Substitutions in an antibody Fv against a DUF3055 family protein

The target was a DUF3055 family protein from Bacillales: MEKYIVLTNKDTFQTVLENEGLEPVETYHFYFFDKLKSKYTIAKVLDDSIKIQLFEEYEGKEYVNHIGVKFFETFGTIEAAREELNEIVKASGNSEDSQHSKLVKSEDVAV

The starting Fv was: VH: QVQLQESGPGLVKPSQTLSLTCSFSGFSIDTINVAVGWIRQPSGKGLEWLAYIDLFDRVAYNPSLKSRLTISKDTSKNQVSLKITSVTAADTAVYFCARIKLGVINYWGQGTLVTVSS VL: DIQMTQSTSSLSASVGDRVTITCRASQRIGNAVAWYQQKPGKAVKLLIYYRNNLKSGVPSRFSGSGSGTDYTLTISSLQQEDFATYFCQQYYTLPYTFGQGTKLEIK

In silico complex, binder last:
């Protein structure tokens, strides 16, 4: 059974994508007024025992955590992972003004 | 399927502590971008957010009740608990637990009525 | 705290009507507004988040709009199952706050 997760990288929330237990499959860049604001990566989980490094700024404090795959929502298909990616983008308000915002799929999976 | 269910005492006497438990299924509280929280509704009245807790044990409380509220979680039981100390008749309400994802309340429990009466 | 005001506490309408429910915030909330449906004896349901995004499984006759301080929920063709109480909610800043609700009744 395939297992996918969605990883977010933005100013206050960074996941470390370089991990032998993860295979990046699709990468999306979100722009607002032509400025790169966030990156979203759909990754296939190759090894369920890995930990993913997370850097987060929350209420003015910086946190570093190493979190297992079980703490992510996982998806059995790439299509389900794309749906979650869209929900994450919508929840952060990135659909508010389509003239000034765009989500661009990258041809280079790791970029 | 995400489901949340509240349990509580039904009746509490003034000045006592109200304890509520939320049991949930279909997700884990130890999930990135997810929190579990509490909202209450007095009879025929509006909704009032009380608190939430996330996977890192980060909590937020409604400032108007902060000194009386304690939220906690038990991940192994898929439960979140709320305590409200020194209750009065103003605390009589239906209490809902809820799943919050990225700040949005996307699933609610059925609610449990708590009456504060002597 | 941000006050959310639903100026209409009750609306009467018929099946097939177009219904608009309004909500005003006491300050700008950056479109961080959600709409909920409450029926007696049922769990509250999320309909709309971030002003105009429909939650999965919610019928397309529901839509949201607005900006700044003024927001609306619209039901384009009212169905029998849509008679309920509707709440707006801001999640721009803590504490989260709700409008007082608008009850939609059968005319």
């Amino acid at each position: 059974m395939e297992k996918y997760i969605v990883l977010t990288n933005k100013d206050t929330f960074q996941t470390v994508l370089e991990n032998e237990g993860l295979e990046p499959v699709e990468t999306y860049h979100f722009y607002f007024f032509d400025k790169l604001k966030s990156k979203y990566t759909i990754a296939k989980v190759l090894d369920d025992s890995i930990k993913i490094q997370l850097f987060e700024e929350y209420e003015g404090k910086e946190y570093v955590n190493h979190i297992g795959v079980k703490f992510f929502e996982t998806f059995g298909t790439i299509e389900a992972a794309r749906e979650e990616l869209n929900e994450i983008v919508k929840a952060s308000g990135n659909s508010e003004d389509s003239q000034h915002s765009k989500l661009v799929k990258s041809e280079d999976v790791a970029v | 399927q995400v489901q949340l269910q509240e349990s509580g005492p039904g009746l509490v006497k003034p000045s006592q502590t109200l304890s509520l438990t939320c049991s949930f299924s279909g997700f884990s509280i130890d999930t990135i971008n997810v929190a579990v929280g509490w909202i209450r509704q007095p009879s025929g009245k509006g909704l009032e957010w009380l608190a939430y807790i996330d996977l890192f044990d980060r909590v937020a409380y409604n400032p108007s009740l902060k000194s009386r509220l304690t939220i906690s979680k038990d991940t192994s039981k898929n439960q979140v608990s709320l305590k409200i100390t020194s209750v009065t008749a103003a605390d009589t309400a239906v209490y809902f637990c809820a799943r919050i994802k990225l700040g949005v309340i996307n699933y609610w429990g059925q609610g449990t009525l708590v009456t504060v009466s002597s | 705290d941000i006050q959310m005001t639903q100026s209409t506490s009750s609306l009467s309408a018929s099946v097939g009507d177009r219904v608009t429910i309004t909500c005003r915030a006491s300050q700008r909330i950056g479109n961080a507004v959600a709409w909920y449906q409450q029926k007696p004896g049922k769990a509250v349901k999320l309909l709309i988040y971030y002003r105009n995004n429909l939650k999965s499984g919610v019928p397309s006759r529901f839509s949201g709009s607005g900006s700044g301080t003024d927001y609306t929920l619209t039901i384009s063709s009212l169905q029998q199952e849509d008679f309920a109480t509707y709440f707006c909610q801001q999640y721009y800043t803590l504490p989260y706050t709700f409008g007082q609700g608008t009850k939609l009744e059968i005319k």

Numbering is sequential along each chain. Antibody residues carry a VH or VL prefix, and all others are the target's. The site included a hydrophobic patch (Phe13, Leu54, Ile67, Phe71, Phe72), the acidic Glu56 and Glu73, and a helical stretch from Glu84 to Ser92 with the loop after it. Nothing was measured, and every structure and outcome here is a computed prediction.

The first candidate was VH Lys101→His, and binding-wise it was predicted to be severely impaired. The lysine, in CDR-H3, had formed salt bridges with Glu73 and Glu84. The variant could not be placed reliably, but a shorter, mostly neutral histidine was probably a poor partner for those acids.

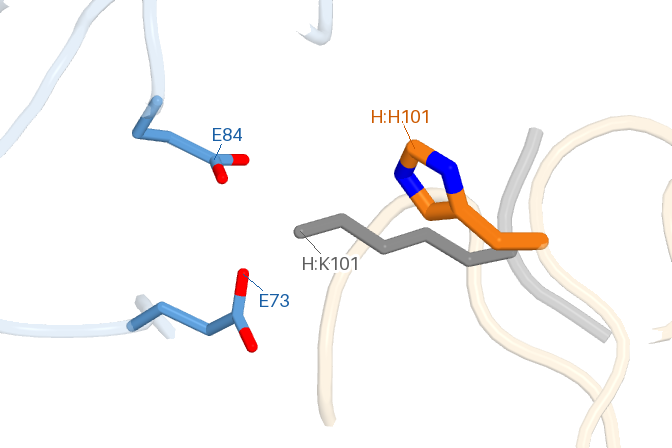
VH Lys101→His overlaid on the parent's pose, with the old side chain gray, the new one orange, and target Glu73 and Glu84 blue. The close-ups each come from a single predicted structure, whose polar contacts are dashed; the text counts only contacts that most of the models share.

For VH Ile32→Val with VH Phe56→Met, computed binding was far weaker than the parent's. VH Ile32 in CDR-H1 had nestled against Phe13, Ile67 and Phe72, and VH Phe56 in CDR-H2 against Leu54, Asn65 and Ile67. Reduced hydrophobic packing was a plausible cause, though no trustworthy structure emerged and neither substitution could be singled out.

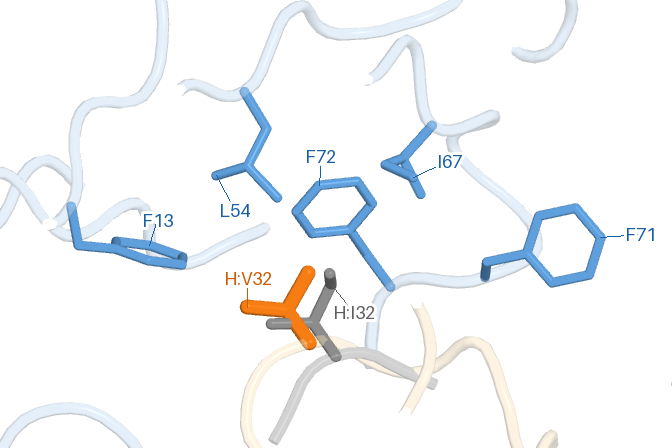
VH Ile32→Val near Phe13, Leu54, Ile67, Phe71 and Phe72.

VH Phe56→Glu with VL Asn31→His was expected to bind much more weakly than the parent. VL Asn31 in CDR-L1 had only grazed Glu96, so the likelier cost was putting a carboxylate where the ring had met Leu54 and Ile67. The variant's own position was uncertain.

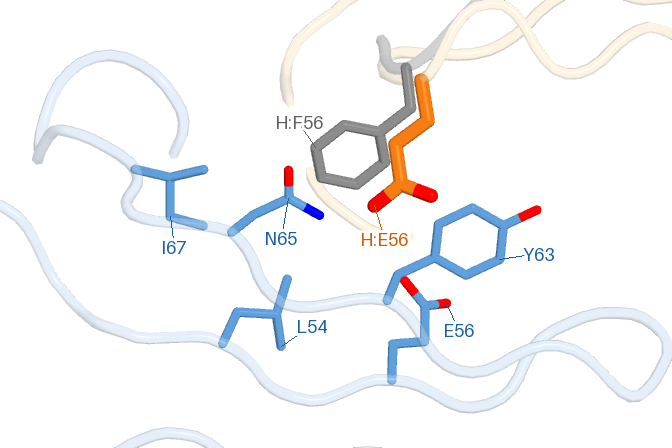
VH Phe56→Glu overlaid on the parent's pose, near Leu54, Glu56, Asn65 and Ile67.

With VH Leu102→Tyr and VH Gly103→Gln, predicted binding improved, and this candidate became the parent. The tyrosine kept the leucine's packing on Ile88 and Ala91 while also lying against Glu84 and hydrogen bonding to it. VH Arg99 lost its salt bridge to Glu73. Neither residue at VH 103 made a lasting contact, so the tyrosine seemed the likelier contributor, although it was not tested alone.

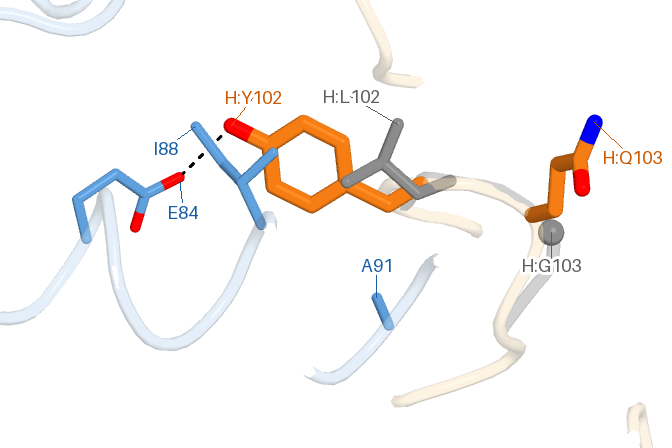
VH Leu102→Tyr and VH Gly103→Gln near Glu84, Ile88 and Ala91.

The next candidate combined VH Ile32→Glu with VL Tyr50→Phe, and its modelled binding fell far below the parent's. It gave no dependable pose. The glutamate presumably suited the nonpolar surroundings of Phe13, Ile67 and Phe72 badly, but the loss of the VL Tyr50 hydroxyl, from a CDR-L2 residue resting on Ser92 and Gly93, could also have mattered.

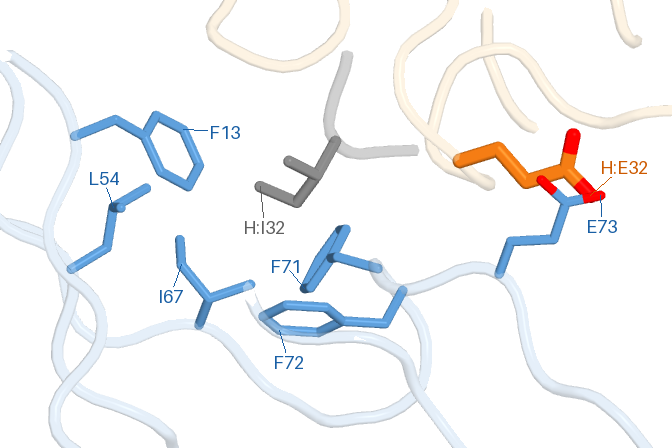
VH Ile32→Glu overlaid on the parent's pose, near Phe13, Ile67, Phe72 and Glu73.

VH Ile32→Lys with VH Asn33→Tyr was expected to hold the target far less tightly than the parent did. VH Asn33 had just brushed Phe13. With no reliable complex to inspect, the cost of burying lysine's charge in the hydrophobic patch was one guess, and crowding by the tyrosine another.

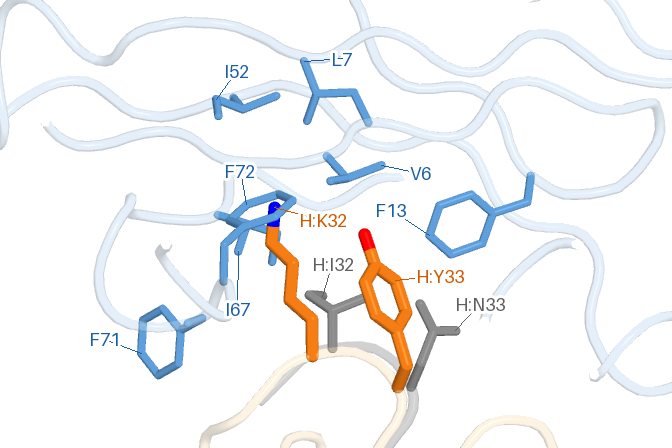
VH Ile32→Lys and VH Asn33→Tyr overlaid on the parent's pose, near Phe13, Ile67, Phe71 and Phe72.

Binding-wise, VH Leu55→Phe was a predicted improvement and was carried forward. The CDR-H2 leucine had touched Phe71, whereas the larger ring reached Ile67 as well. That coverage apparently outweighed the packing lost by VH Ile32 on Phe13 and Ile67 and by VH Phe56 on Asn65.

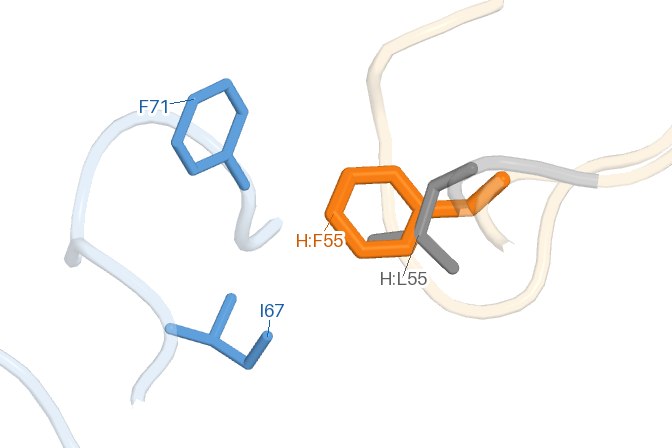
VH Leu55→Phe near Ile67 and Phe71.

When VH Ile32→Met was assessed with VH Lys101→Asn, computed binding was much weaker than the parent's. The methionine kept the backbone hydrogen bond to Phe71 and traded Phe72 for Phe13 and Ile67. The asparagine made no stable contact in place of the salt bridges to Glu73 and Glu84, and VH Tyr102 stopped packing on Glu84. Given the histidine result, the missing charge was the main suspect.

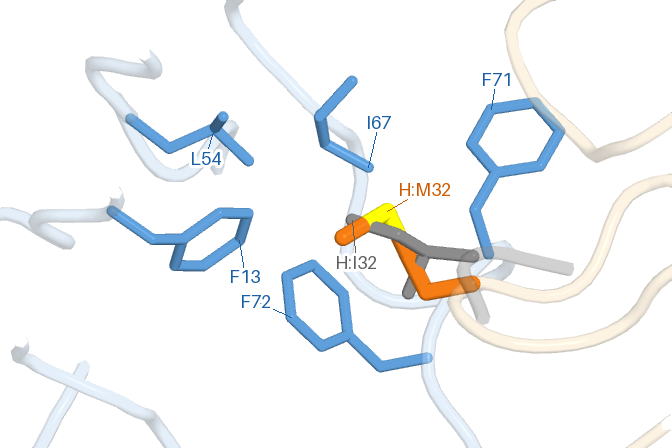
VH Ile32→Met near Phe13, Ile67, Phe71 and Phe72.

VH Asp54→Arg with VH Ile100→Ser was expected to bind more tightly, and became the new parent. Neither original residue had engaged the target, nor did the serine, and the arginine only skimmed Tyr58. Nearby, VH Ile32 gained packing on Phe13 and Phe71, VH Phe56 regained Asn65, and VH Phe55 left Ile67. Reversing a negative charge near Glu56 may have helped, but direct contacts did not explain the gain.

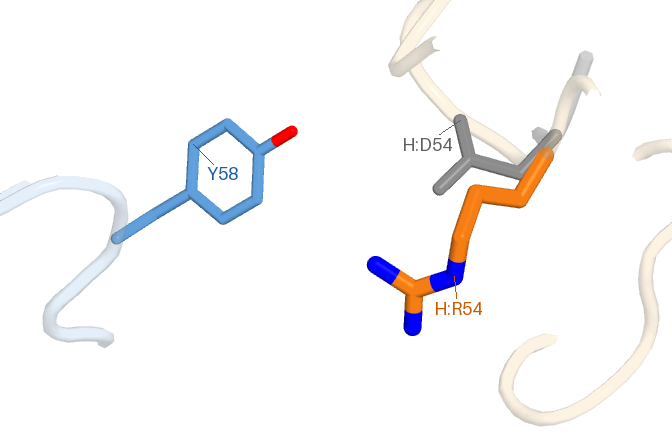
VH Asp54→Arg near Tyr58.

With VL Tyr49→His and VL Asn52→Met, predicted binding was impaired. The framework tyrosine had hydrogen bonded to Glu87 and leaned on Lys90 and Ala91, while the smaller histidine merely rested against Glu87. The methionine exchanged a hydrogen bond to Asn94 for contact with Ser92. The Fv shifted and VL Tyr50 came off Ser92 and Gly93, losses that new VH contacts apparently did not offset.

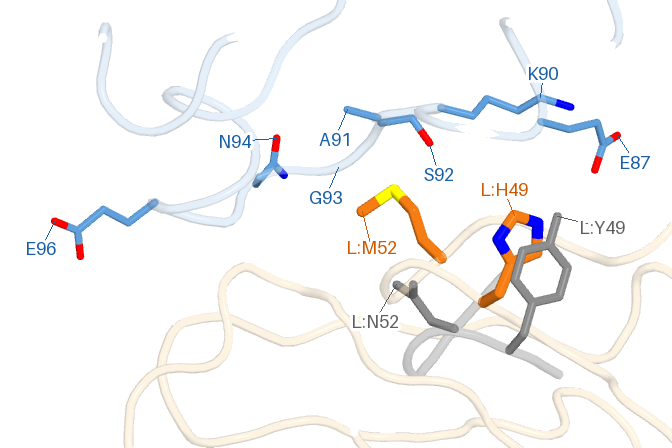
VL Tyr49→His and VL Asn52→Met near Glu87, Lys90, Ala91, Ser92 and Asn94.

For VH Arg58→Lys, in CDR-H2, modelled binding was far weaker than the parent's. Lysine preserved the salt bridge to Glu56 but not the packing on Tyr58. VH Phe55 and VH Phe56 also lost Phe71, although the former picked up Leu54 and VH Arg54 paired with Glu56. This suggested that arginine's flat guanidinium group supplied a fit that charge alone could not.

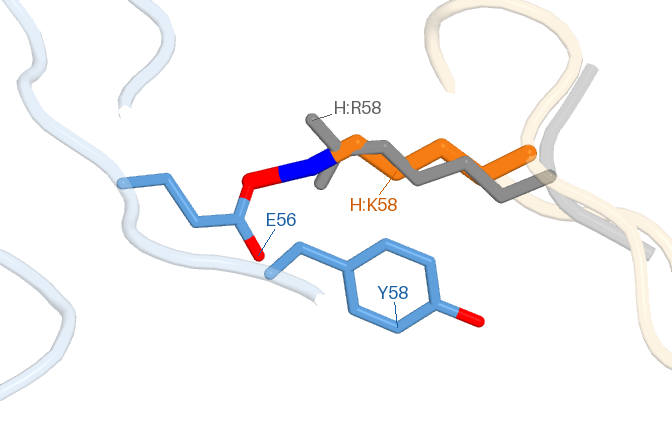
VH Arg58→Lys near Glu56 and Tyr58.

The candidate with VL Tyr50→Asp and VL Tyr91→Trp was expected to bind more weakly than the parent. VL Tyr50 had lain along Ala91 through Asn94, and VL Tyr91 in CDR-L3 had made glancing contact with Ala91. Neither replacement held the target. The pose moved, and VH Tyr102 lost its hydrogen bond to Glu84, so the light chain may have been helping to position the heavy chain.

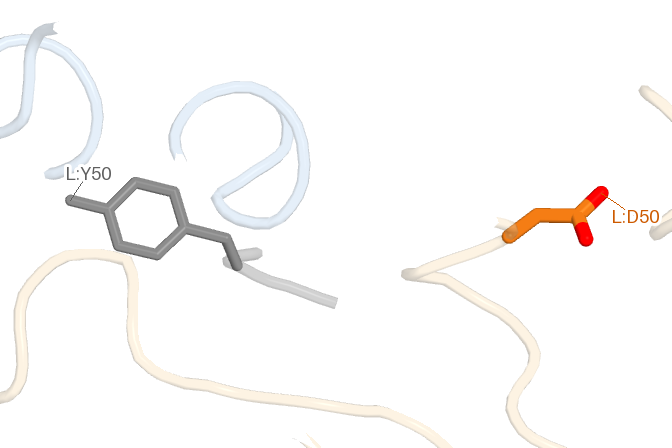
VL Tyr50→Asp with the parent overlaid on the variant's pose and no target residue close enough to draw.

Binding-wise, VL Asn31→Arg with VL Tyr50→Gln was predicted to be essentially unchanged, and the parent stayed. Where the asparagine had been idle, the arginine touched Ser95 and hydrogen bonded to Ser98 and, backbone to backbone, to Asn94. The glutamine replaced the ring's packing with a hydrogen bond to the Gly93 backbone, and VL Tyr49 lost Lys90 and Ala91. Gains and losses seemed to cancel.

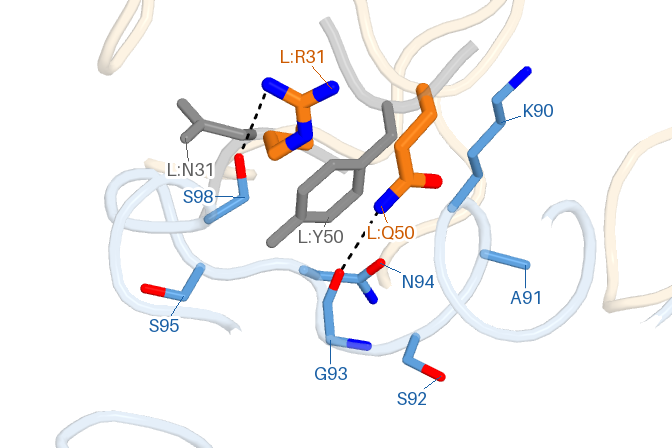
VL Asn31→Arg and VL Tyr50→Gln near Ala91, Gly93, Asn94, Ser95 and Ser98.

VH Ile32→Arg was assessed alone, and its computed binding was far below the parent's. The backbone hydrogen bond and the packing on Phe13 and Phe71 survived, but contact with Phe72 went, and the new positive charge sat close to Lys10. Repulsion and a charged group on a nonpolar surface probably both contributed.

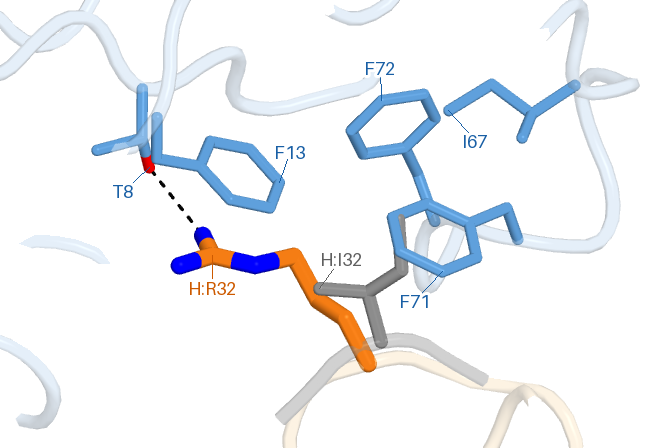
VH Ile32→Arg near Phe13, Ile67, Phe71 and Phe72.

VH Arg58→Lys with VH Tyr102→Phe was expected to bind much less tightly than the parent. The lysine again kept Glu56 and lost Tyr58. The phenylalanine packed as the tyrosine had, but lacked the hydroxyl that bonded to Glu84. Since the lysine alone had been so costly, the hydroxyl's worth remained unclear.

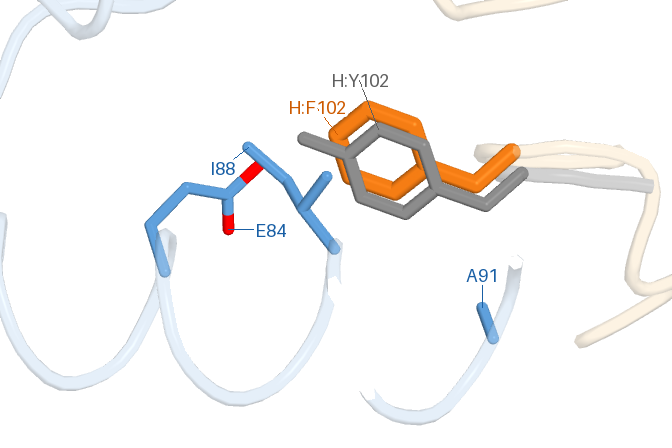
VH Tyr102→Phe near Glu84, Ile88 and Ala91.

VH Val59→Lys left predicted binding about where it was and was not kept. The CDR-H2 valine had scarcely reached Tyr58 and the lysine found no steady partner, consistent with a side chain at the rim of the interface.

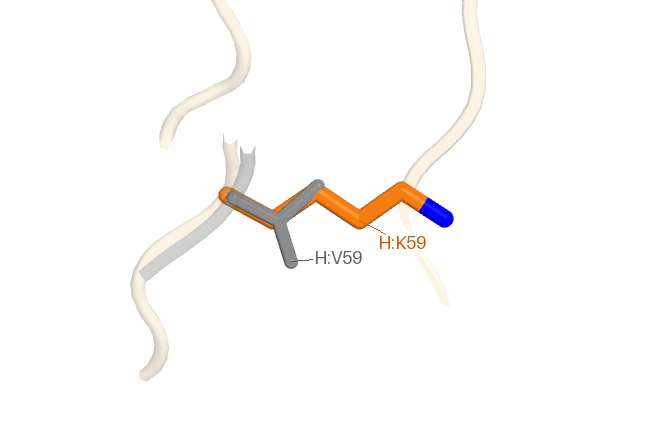
VH Val59→Lys, with no target residue close enough to draw.

For VL Asn52→Ser, modelled binding was on par with that of the parent, which was retained. Serine made a hydrogen bond to Asn94 just as asparagine had, so either small polar side chain appeared adequate.

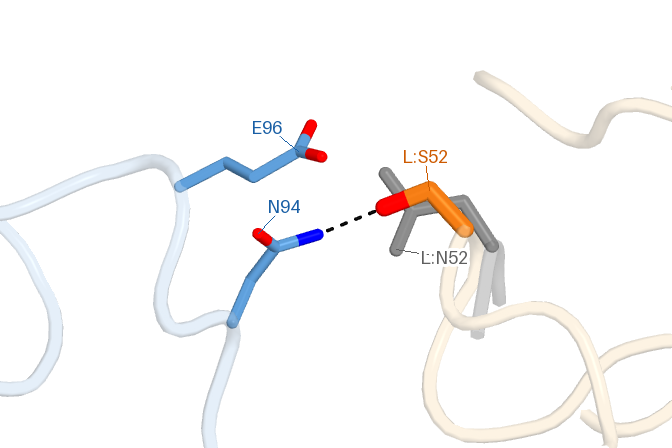
VL Asn52→Ser near Asn94 and Glu96.

VH Ile32→Val with VH Phe55→Leu was expected to bind more tightly than the parent, and both substitutions were kept. The valine retained Phe13, Phe72 and the backbone hydrogen bond to Phe71, while the restored leucine packed on Phe71. VH Arg54 gained a salt bridge to Glu56, VH Arg58 reached Tyr63, and VH Phe56 moved from Phe71 to Leu54. The smaller pair perhaps let CDR-H2 settle better, though neither could be credited alone. In hindsight, VH Phe56→Met looked the likelier problem in the earlier valine candidate, albeit in a different parent.

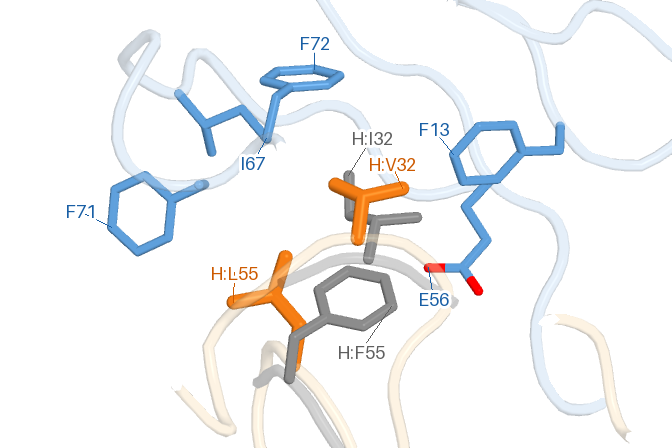
VH Ile32→Val and VH Phe55→Leu near Phe13, Glu56, Ile67, Phe71 and Phe72.

That candidate was the best overall, with predicted binding far stronger than the starting Fv's. It carried VH Ile32→Val, VH Asp54→Arg, VH Ile100→Ser, VH Leu102→Tyr and VH Gly103→Gln.

Its sequence was: VH: QVQLQESGPGLVKPSQTLSLTCSFSGFSIDTVNVAVGWIRQPSGKGLEWLAYIRLFDRVAYNPSLKSRLTISKDTSKNQVSLKITSVTAADTAVYFCARSKYQVINYWGQGTLVTVSS VL: DIQMTQSTSSLSASVGDRVTITCRASQRIGNAVAWYQQKPGKAVKLLIYYRNNLKSGVPSRFSGSGSGTDYTLTISSLQQEDFATYFCQQYYTLPYTFGQGTKLEIK

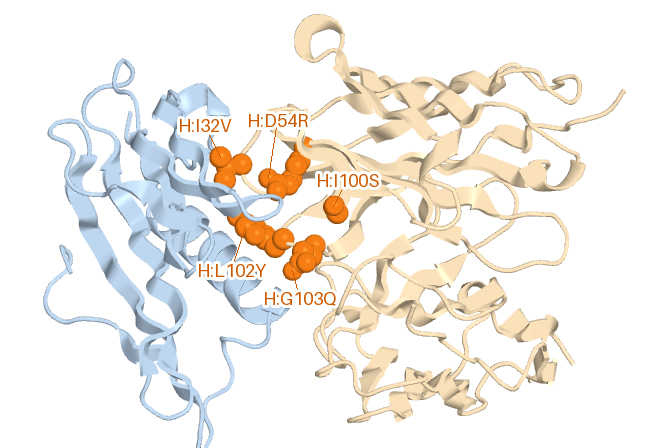
The final complex, with the target pale blue, the Fv pale orange, and side chains that differ from the start as orange spheres.

Against this target, the predictions favored nonpolar packing on the hydrophobic patch and positive charges facing the nearby acids. The patch was best served by valine or isoleucine at VH 32, with its backbone bonded to Phe71, and by phenylalanine at VH 56. VH 55 took leucine or phenylalanine, with the preference apparently depending on its neighbors. The acids called for lysine at VH 101 against Glu73 and Glu84, and specifically arginine at VH 58 against Glu56 and the Tyr58 ring. VH Arg54 beside Glu56 and VH Tyr102 on the helix also featured in the best design, though each arrived with another substitution.

On the light chain, the predictions favored keeping VL Tyr49 and VL Tyr50 along the end of the helix, although glutamine at VL 50 was tolerated alongside VL Arg31. VH 59 and VL 52 allowed some variation. The changes to avoid were a charge at VH 32, loss of the ring at VH 56, a neutral residue at VH 101, and even the seemingly conservative lysine at VH 58.